# Minibinder contacts on a winged helix-turn-helix regulator

## The starting design

The starting design is an 81-residue helical minibinder aimed at a winged helix-turn-helix transcriptional regulator from Planctomycetia. The target sequence may represent just one domain of that protein.

Target: MKRKSKPKAACCPPPEDSPDLRPTEGPQADRELASFAKALGHVARVQIVRLLLRKNSCVCGGIVDELPLAQSTVSQHLKVLKQAGLVRGEIDGPRVCYCIEPRALRRLRALVGSL

Starting design: QSEKERSLLNFFRNIEGSEMSEKDKLEFAKGIFAIYILLILEGDEEIDDKYLKKLEKAKNFYEVFSLVKRYNREVEEKRRQ

Predicted complex (target, then binder):
């Protein structure tokens, strides 16, 4: 049983187990994949996503410190990733916590796997 | 040659033959390669970082396609060491 406390900011729920019944082919699926690809077509955003994947949990207030990127740059890229649905950000008191959106990650794997 | 590496090459052949503009092909190709590096390919951390940096500098679709082919070869060579 997992009895360990989550990271100090438990802002990101665990992935849902329910199946994603949306089609992986067709015009809507193509638009979704294009949107994800556009969001990940910049090295800074890839670095952020890689950090979040390696942490495998929420990251609060520390993203800038772990990347060779200026704070204003990180904030701008996080906005793009949030708008694409790849990253979730939530206010936790004086700080903002980020994690990978698990449903988006699962969707992206399914979209690429159909190809 | 892994099945996943062939899948990436096939994806790029589909992008190449598509009706997308050259600008859209470039942007889409960059995103697809990045997705494969992040989520699909079992590469090597050092090689992955190198190619993500090269990817940022790519100016057109064919440069990205060339990087994919070079990445696949470099990862394959590392696995044989």
């Amino acid at each position: 049983m997992k009895r360990k406390s989550k990271p100090k900011a438990a802002c990101c729920p665990p992935p849902e187990d329910s199946p994603d019944l949306r089609p992986t082919e067709g015009p809507q699926a193509d638009r979704e994949l294009a949107s994800f690809a556009k969001a990940l077509g910049h090295v800074a955003r890839v670095q952020i996503v890689r950090l979040l994947l390696r942490k495998n949990s929420c990251v609060c207030g520390g993203i800038v410190d772990e990347l060779p990127l200026a704070q204003s740059t990180v904030s701008q890229h996080l906005k793009v990733l949030k708008q694409a649905g790849l990253v979730r950000g939530e206010i936790d008191g004086p700080r903002v916590c980020y994690c990978i959106e698990p449903r988006a990650l699962r969707r992206l794997r399914a979209l690429v796997g159909s190809l | 040659q892994s099945e996943k590496e062939r899948s990436l090459l096939n994806f790029f052949r589909n992008i190449e033959g598509s009706e997308m503009s050259e600008k859209d092909k470039l942007e889409f190709a960059k995103g697809i390669f990045a997705i494969y590096i992040l989520l699909i390919l079992e590469g090597d951390e050092e090689i992955d970082d190198k190619y993500l940096k090269k990817l940022e500098k790519a100016k057109n679709f064919y440069e990205v396609f060339s990087l994919v082919k070079r990445y696949n070869r470099e990862v394959e060579e590392k696995r044989r060491q």

All structures here are models, and every gain or loss of binding is judged by computation, without measurement.

Binder helix 2 lies across a largely hydrophobic face of the target. Its Phe28 and Ile32 sit around target Ala37, while Ile35, Leu38 and Leu39 cover a surface that includes target Leu40, Val46, Val49, Leu105 and Leu108. Tyr36 and Ile40 of the same helix meet target Val112.

From helix 1, Phe11 reaches target Leu33 and Leu115. On helix 3, Glu45 and Asp49 form salt bridges with target Arg54 and Arg50, respectively, and Leu52 and Glu56 rest against target Val46 and Val43. Each design below adds swaps to the running best, initially this sequence, and is compared with it.

## Helix 2 and the face around target Ala37 and Leu40

G31S/L38A/E56A is expected to reduce affinity sharply, and it yields no reliable model of the complex. Binder Leu38 normally lies against target Leu40, Val46, Val49 and Arg50, a span that alanine is too short to cover. Ser31 adds bulk where glycine skims the target, and Ala56 shortens the side chain that meets target Val43. Any of the three could contribute.

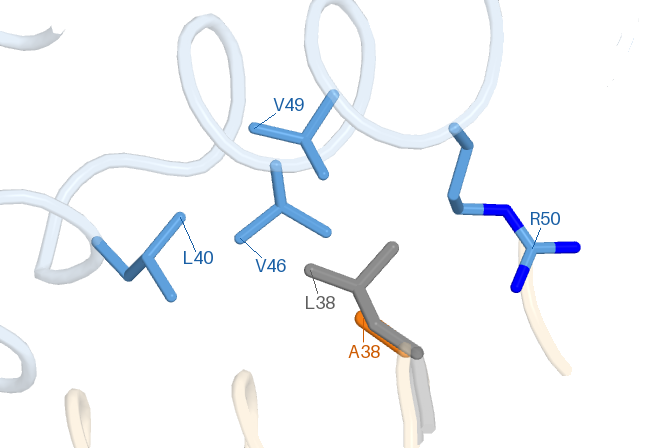
L38A beside target Leu40, Val46, Val49 and Arg50, with the old side chain in gray, the new one in orange and target residues in blue, as in all close-ups. In every panel, a dashed line is a polar contact in that particular model; the text goes by what most predictions agree on, which may be fewer bonds.

I32T, on its own, is computed to be strongly unfavorable. Binder Ile32 packs against target Leu33 and Ala37, whereas threonine only grazes Ala37. Both side chains are beta-branched, so the likely cause is the loss of nonpolar surface and the arrival of a hydroxyl at a hydrophobic site.

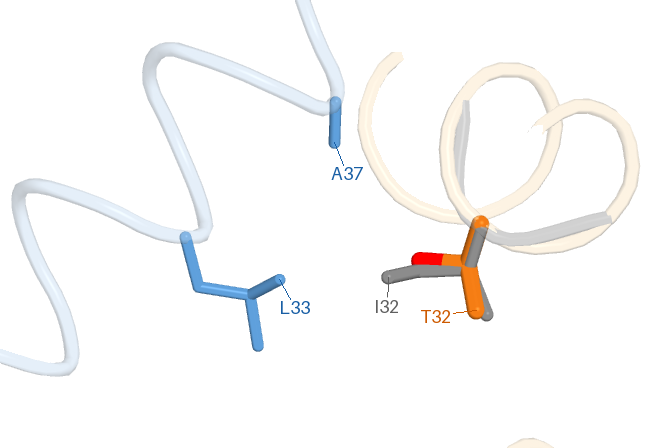
I32T with target Leu33 and Ala37.

For I35S/D49R, the predicted effect is negative. Serine keeps only faint contact with the target's Leu40 and Leu108, which Ile35 had covered. On helix 3, Arg49 gives up the salt bridge to target Arg50 and finds no lasting partner. Binder Lys30 and Tyr36 make new contacts, but these apparently do not compensate. The starting design remains the running best.

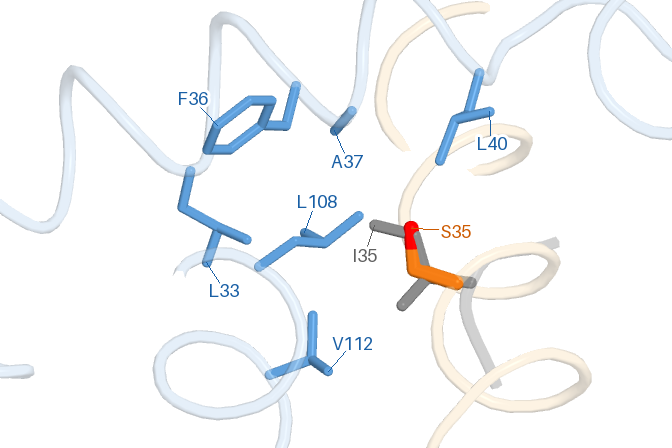
I35S among target Leu33, Phe36, Ala37, Leu40, Leu108 and Val112.

## Helix 1 at target Leu115 and helix 3 at target Arg50

F11Y/D49L is predicted to boost binding and becomes the running best. Tyr11 keeps the contact with target Leu115, though not with Leu33. Leu49 trades the salt bridge for packing against target Gln47, and the neighboring binder Asp48 takes over the pairing with target Arg50. The design may therefore gain a packing contact while keeping a charge pair, although the two swaps cannot be credited separately.

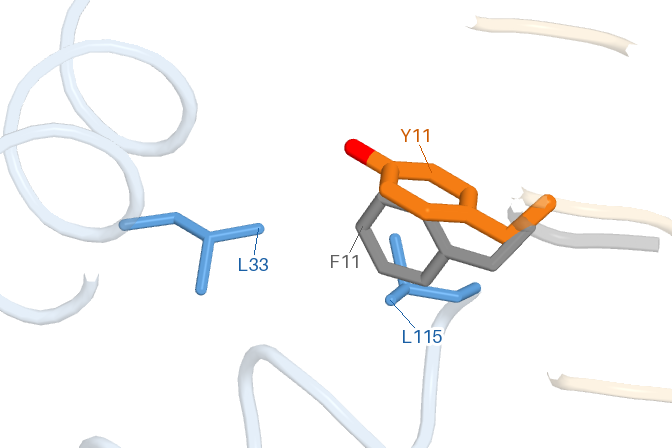
F11Y with target Leu33 and Leu115.

Y11F/D48N is markedly inferior by the score. The restored Phe11 still meets target Leu115, but Asn48 loses both the packing and the salt bridge with target Arg50. Asparagine is close to aspartate in shape and has no charge, which suggests that the charge matters here. The missing tyrosine hydroxyl could also play a part.

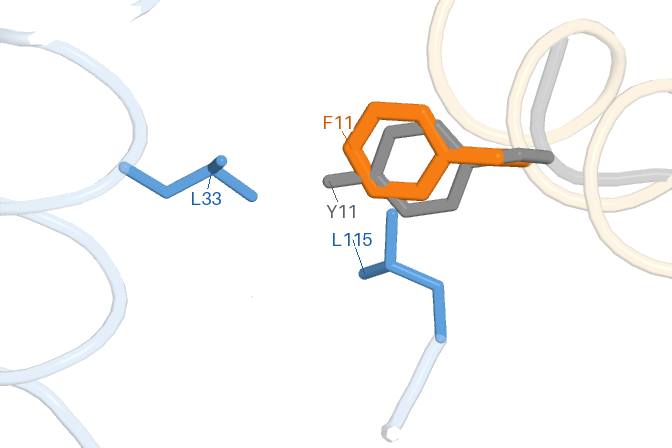
Y11F with target Leu33 and Leu115.

## Along helix 2 and into helix 3

E27L/I35S/L39Y is predicted to diminish binding greatly, with no dependable placement of the binder. It alters binder Glu27, which lies against target Lys38, and again shrinks Ile35. It also puts a large ring in place of Leu39, which fits against target Leu105, Leu108 and Arg109. A gap at one helix 2 position and crowding at another is a plausible reading.

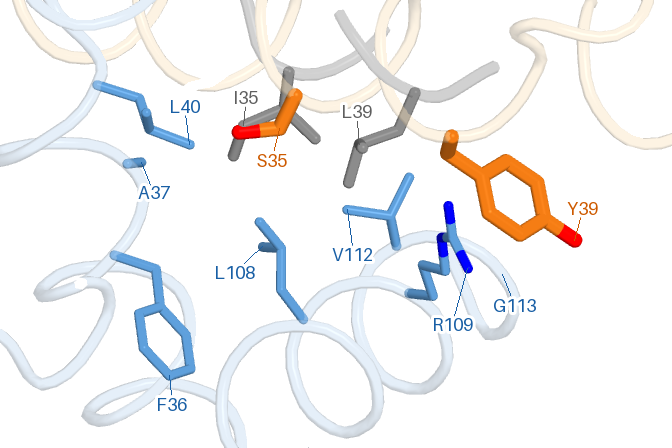
I35S and L39Y near target Ala37, Leu40, Leu108, Arg109 and Val112.

The predicted effect of S7R/L49Q/N72Y is negative. Gln49 replaces leucine's packing on target Gln47 with a hydrogen bond. Arg7 only brushes target Gly113 and Leu115, and position 72 on helix 4 has no regular target contact before or after. Binder Glu27, Phe28 and Tyr36 each lose a contact, which may outweigh the gains, including a salt bridge from binder Glu45 to target Arg50.

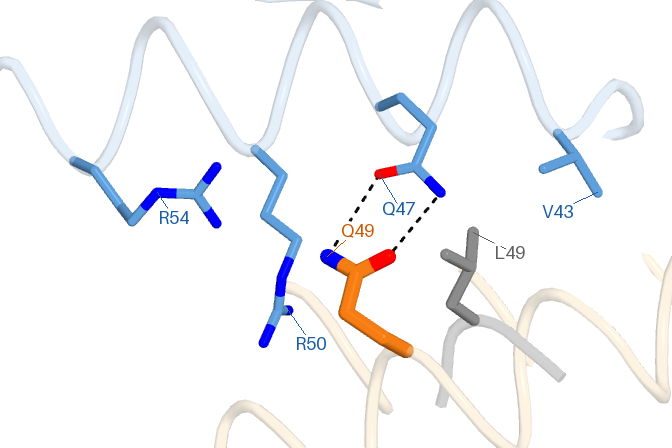
L49Q with target Val43, Gln47, Arg50 and Arg54.

G31A/I37L is computed to be highly unfavorable, and the complex cannot be modelled with confidence. Both swaps look mild, as binder Gly31 only skims target Ala37 and Gly41, and binder Ile37 hardly reaches target Arg50. The glycine may let the helices approach so closely that even a methyl group interferes. That would also fit the earlier G31S design, but neither design isolates the position.

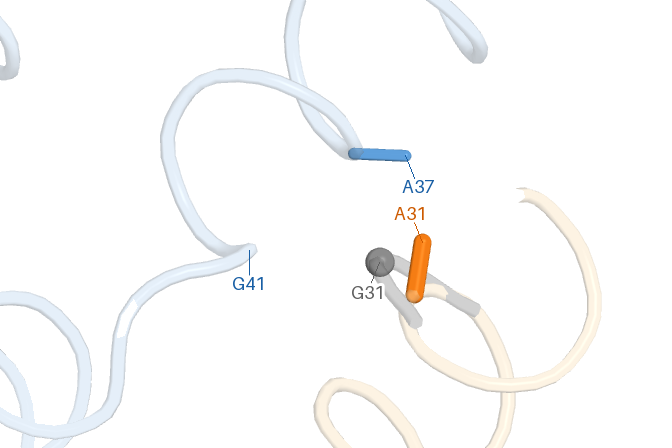
G31A facing target Ala37 and Gly41.

I35A/L52Y is expected to reduce affinity substantially. Ala35 retains only light contact with target Leu40 and Val112, so the loss of isoleucine's packing is not limited to polar replacements. Tyr52 keeps target Val46 but shifts from Val43 to Arg50, while binder Asp48 stops packing on that arginine. The ring may be competing with the aspartate for space.

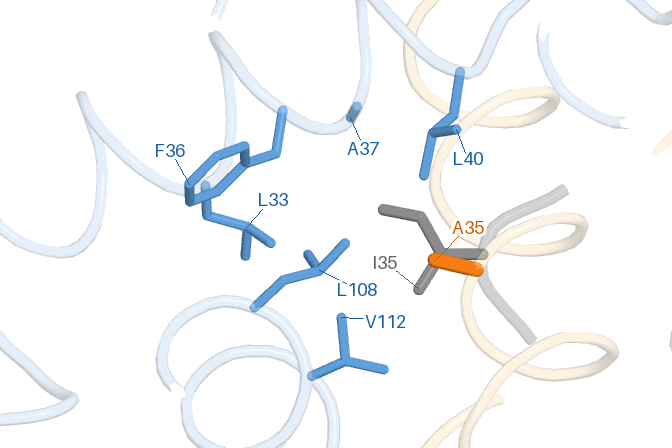
I35A among target Leu33, Phe36, Ala37, Leu40, Leu108 and Val112.

A34L/E45L is far inferior by the score and has no trustworthy bound arrangement. Binder Ala34 sits just within reach of target Leu40 and Val46, where leucine may be too large. The second swap removes an acidic group near target Arg50 and Arg54. The F11Y/D49L design is still the running best.

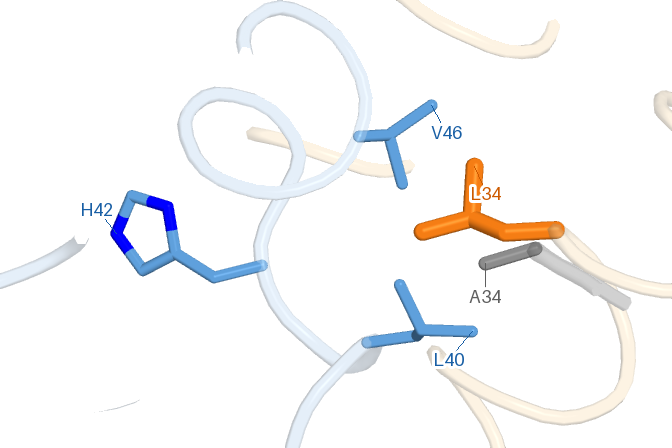
A34L with target Leu40, His42 and Val46.

## The target's C-terminal end and the helix 3 edge

S7R/L41Q/Y62D is expected to enhance affinity, and all three swaps are carried forward. Arg7 packs against target Leu115, which serine barely reached, probably using the nonpolar stretch of its long side chain. Binder Ile40 also gains Leu115, and binder Ile35 picks up target Val112 as Tyr36 lets it go.

Positions 41, in a binder loop, and 62, on helix 4, have no steady contact with the target, so any effect from them is presumably indirect. S7R also appeared in an unfavorable combination earlier and cannot take the credit alone.

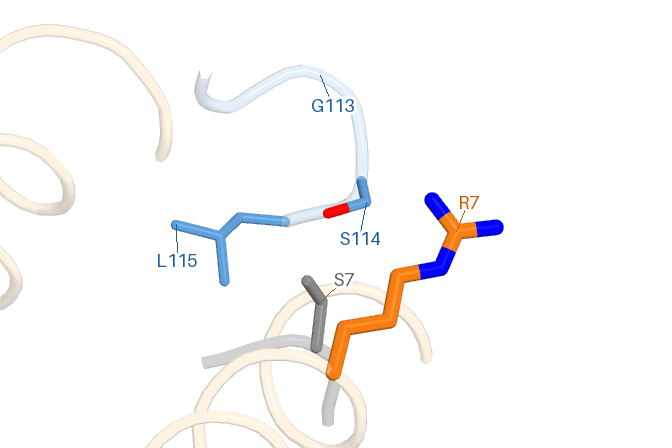
S7R beside target Gly113, Ser114 and Leu115.

R7W/L39W/E45Q is predicted to diminish binding severely, leaving the binder's position uncertain. Tryptophan replaces both the arginine against target Leu115 and the leucine against target Leu105, Leu108 and Arg109. Like tyrosine before it, Trp39 may not fit the available space. Gln45 also lacks the charge needed for the salt bridge to target Arg54.

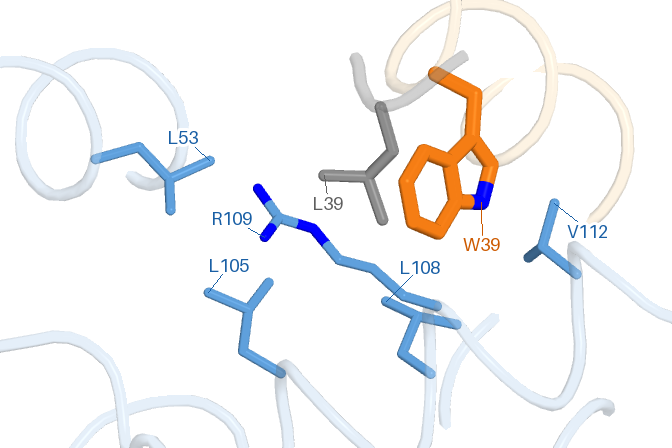
L39W with target Leu53, Leu105, Leu108, Arg109 and Val112.

With L39K/D48E/L49R the predicted effect is strongly negative, and again no convincing complex forms. Lys39 would bring a positive charge to a hydrophobic patch beside target Arg109, and Arg49 would add another near target Arg50. Glu48 keeps the charge that pairs with Arg50 but carries it on a longer side chain. The individual costs are unknown.

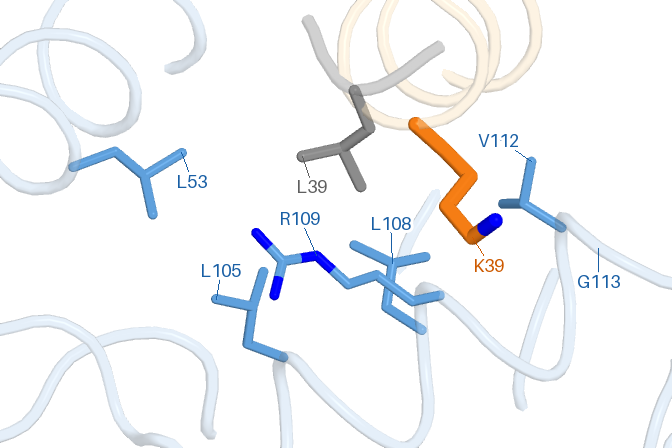
L39K with target Leu53, Leu105, Leu108, Arg109 and Val112.

L49Q alone is computed to be very unfavorable. In the running best, binder Leu49 only lightly touches target Val43 and Gln47, and glutamine again forms a hydrogen bond to Gln47. Binder Ile40 loses target Leu115 and binder Leu52 loses target Val43, though other contacts appear. An exposed hydrogen bond may be worth little because water competes for it, but the contacts do not fully explain so large a drop.

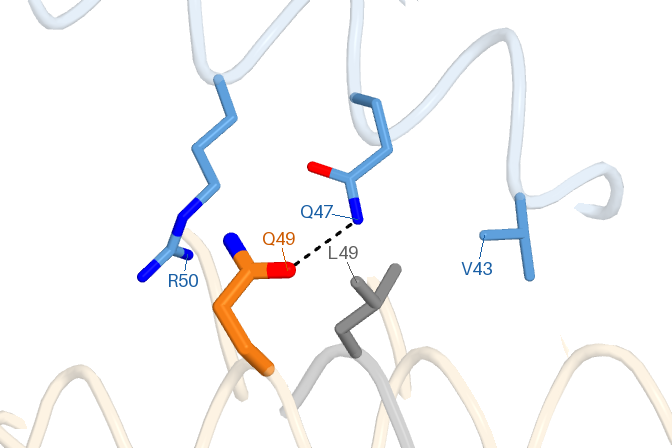
L49Q with target Val43, Gln47 and Arg50.

## The outer and inner faces of helix 2, and the flanking helices

L26K is superior by the score and becomes the running best. Neither leucine nor lysine at this binder position makes steady contact with the target, and the only contact change is that binder Glu27 leaves target Lys38. The interface does not account for the gain. Lysine may simply suit the position better if it is exposed to solvent.

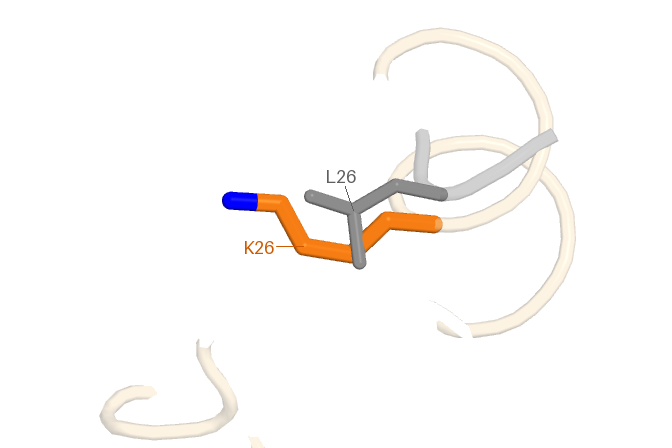
L26K, with no target residue near enough to be drawn.

Y11L/D48S is expected to reduce affinity by a wide margin. Leu11 still packs on target Leu115, but Ser48 hardly touches target Arg50 and cannot form the salt bridge. Binder Phe28, Ile40 and Leu49 each lose a contact, while Arg7 gains a hydrogen bond to the backbone of target Gly113. The result echoes Y11F/D48N, although both designs remove Tyr11 and Asp48 together.

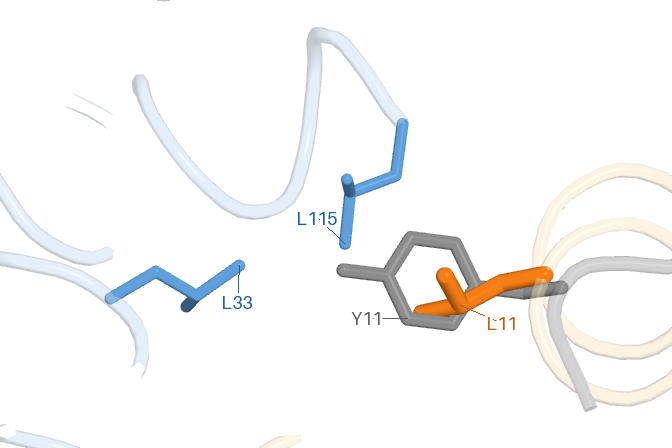
Y11L with target Leu33 and Leu115.

L38F/L39I is predicted to diminish binding heavily. Phe38 leaves target Leu40 and Val46 and reaches toward Leu53 and Leu105. Ile39 keeps target Arg109 but loses Leu105 and Leu108. Both positions remain hydrophobic, so side-chain shape appears to matter as well.

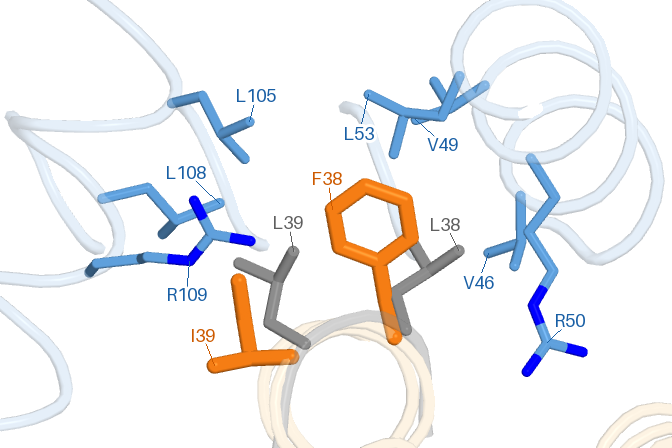
L38F and L39I with target Val46, Val49, Arg50, Leu53, Leu105, Leu108 and Arg109.

The single swap A34I is computed to be strongly unfavorable. Isoleucine packs against target Leu40 and Val46, which alanine only grazed. However, binder Leu38 loses target Leu40 and Val49, and binder Leu49 loses target Gln47. The larger side chain probably acts as a wedge, making its own contacts at its neighbors' expense, which would also fit the A34L design.

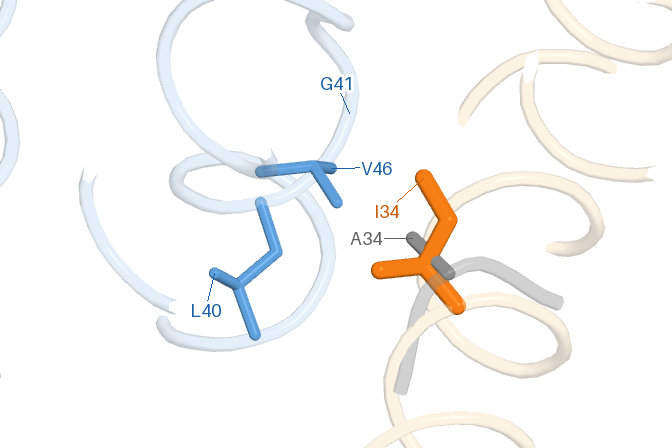
A34I with target Leu40, Gly41 and Val46.

## The whole interface

The best design overall carries S7R/F11Y/L26K/L41Q/D49L/Y62D. Its predicted binding is far better than that of the starting design, and its interface is modelled with confidence. The hydrophobic residues of helix 2 that face the target are all unchanged.

Final design: QSEKERRLLNYFRNIEGSEMSEKDKKEFAKGIFAIYILLIQEGDEEIDLKYLKKLEKAKNFDEVFSLVKRYNREVEEKRRQ

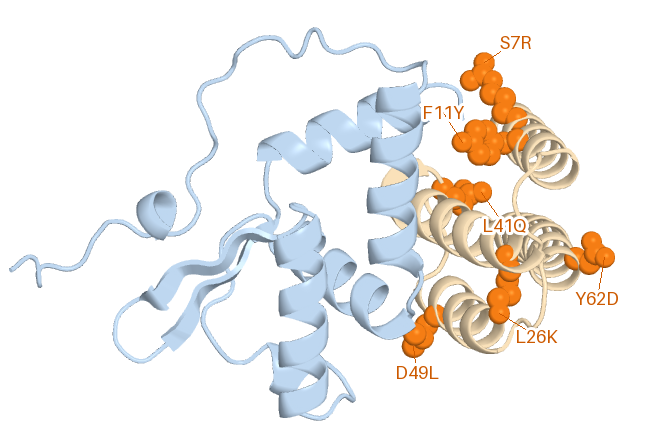
The final complex, with the target in pale blue, the binder in pale orange and the side chains that differ from the start as orange spheres.

## What this target wants from a binder

The predictions favor a closely fitted hydrophobic helix. Binder Phe28 and Ile32 cover the area around target Leu33, and Ile35 spans target Ala37, Leu40, Leu108 and Val112. Binder Leu38 meets target Leu40, Val46, Val49 and Arg50, while Leu39 meets target Leu105, Leu108 and Arg109. Binder positions 31 and 34 appear to need small residues, glycine and alanine.

At one edge, the favored design gathers Arg7, Tyr11 and Ile40 around target Leu115. At the other, it pairs acidic Asp48 and Glu45 with target Arg50 and Arg54, and sets nonpolar Leu49 against target Gln47 and Leu52 against target Val43 and Val46. Away from the interface, lysine is preferred to leucine at binder position 26.

The clearest swaps to avoid, each predicted to be costly alone, are I32T, A34I and L49Q. With less certainty, the predictions also argue against shrinking Ile35, reshaping Leu38 or Leu39, removing the charge of Asp48 and placing a positive charge near the target's arginines. A new contact or hydrogen bond is not enough reason to keep a swap when the surrounding packing suffers.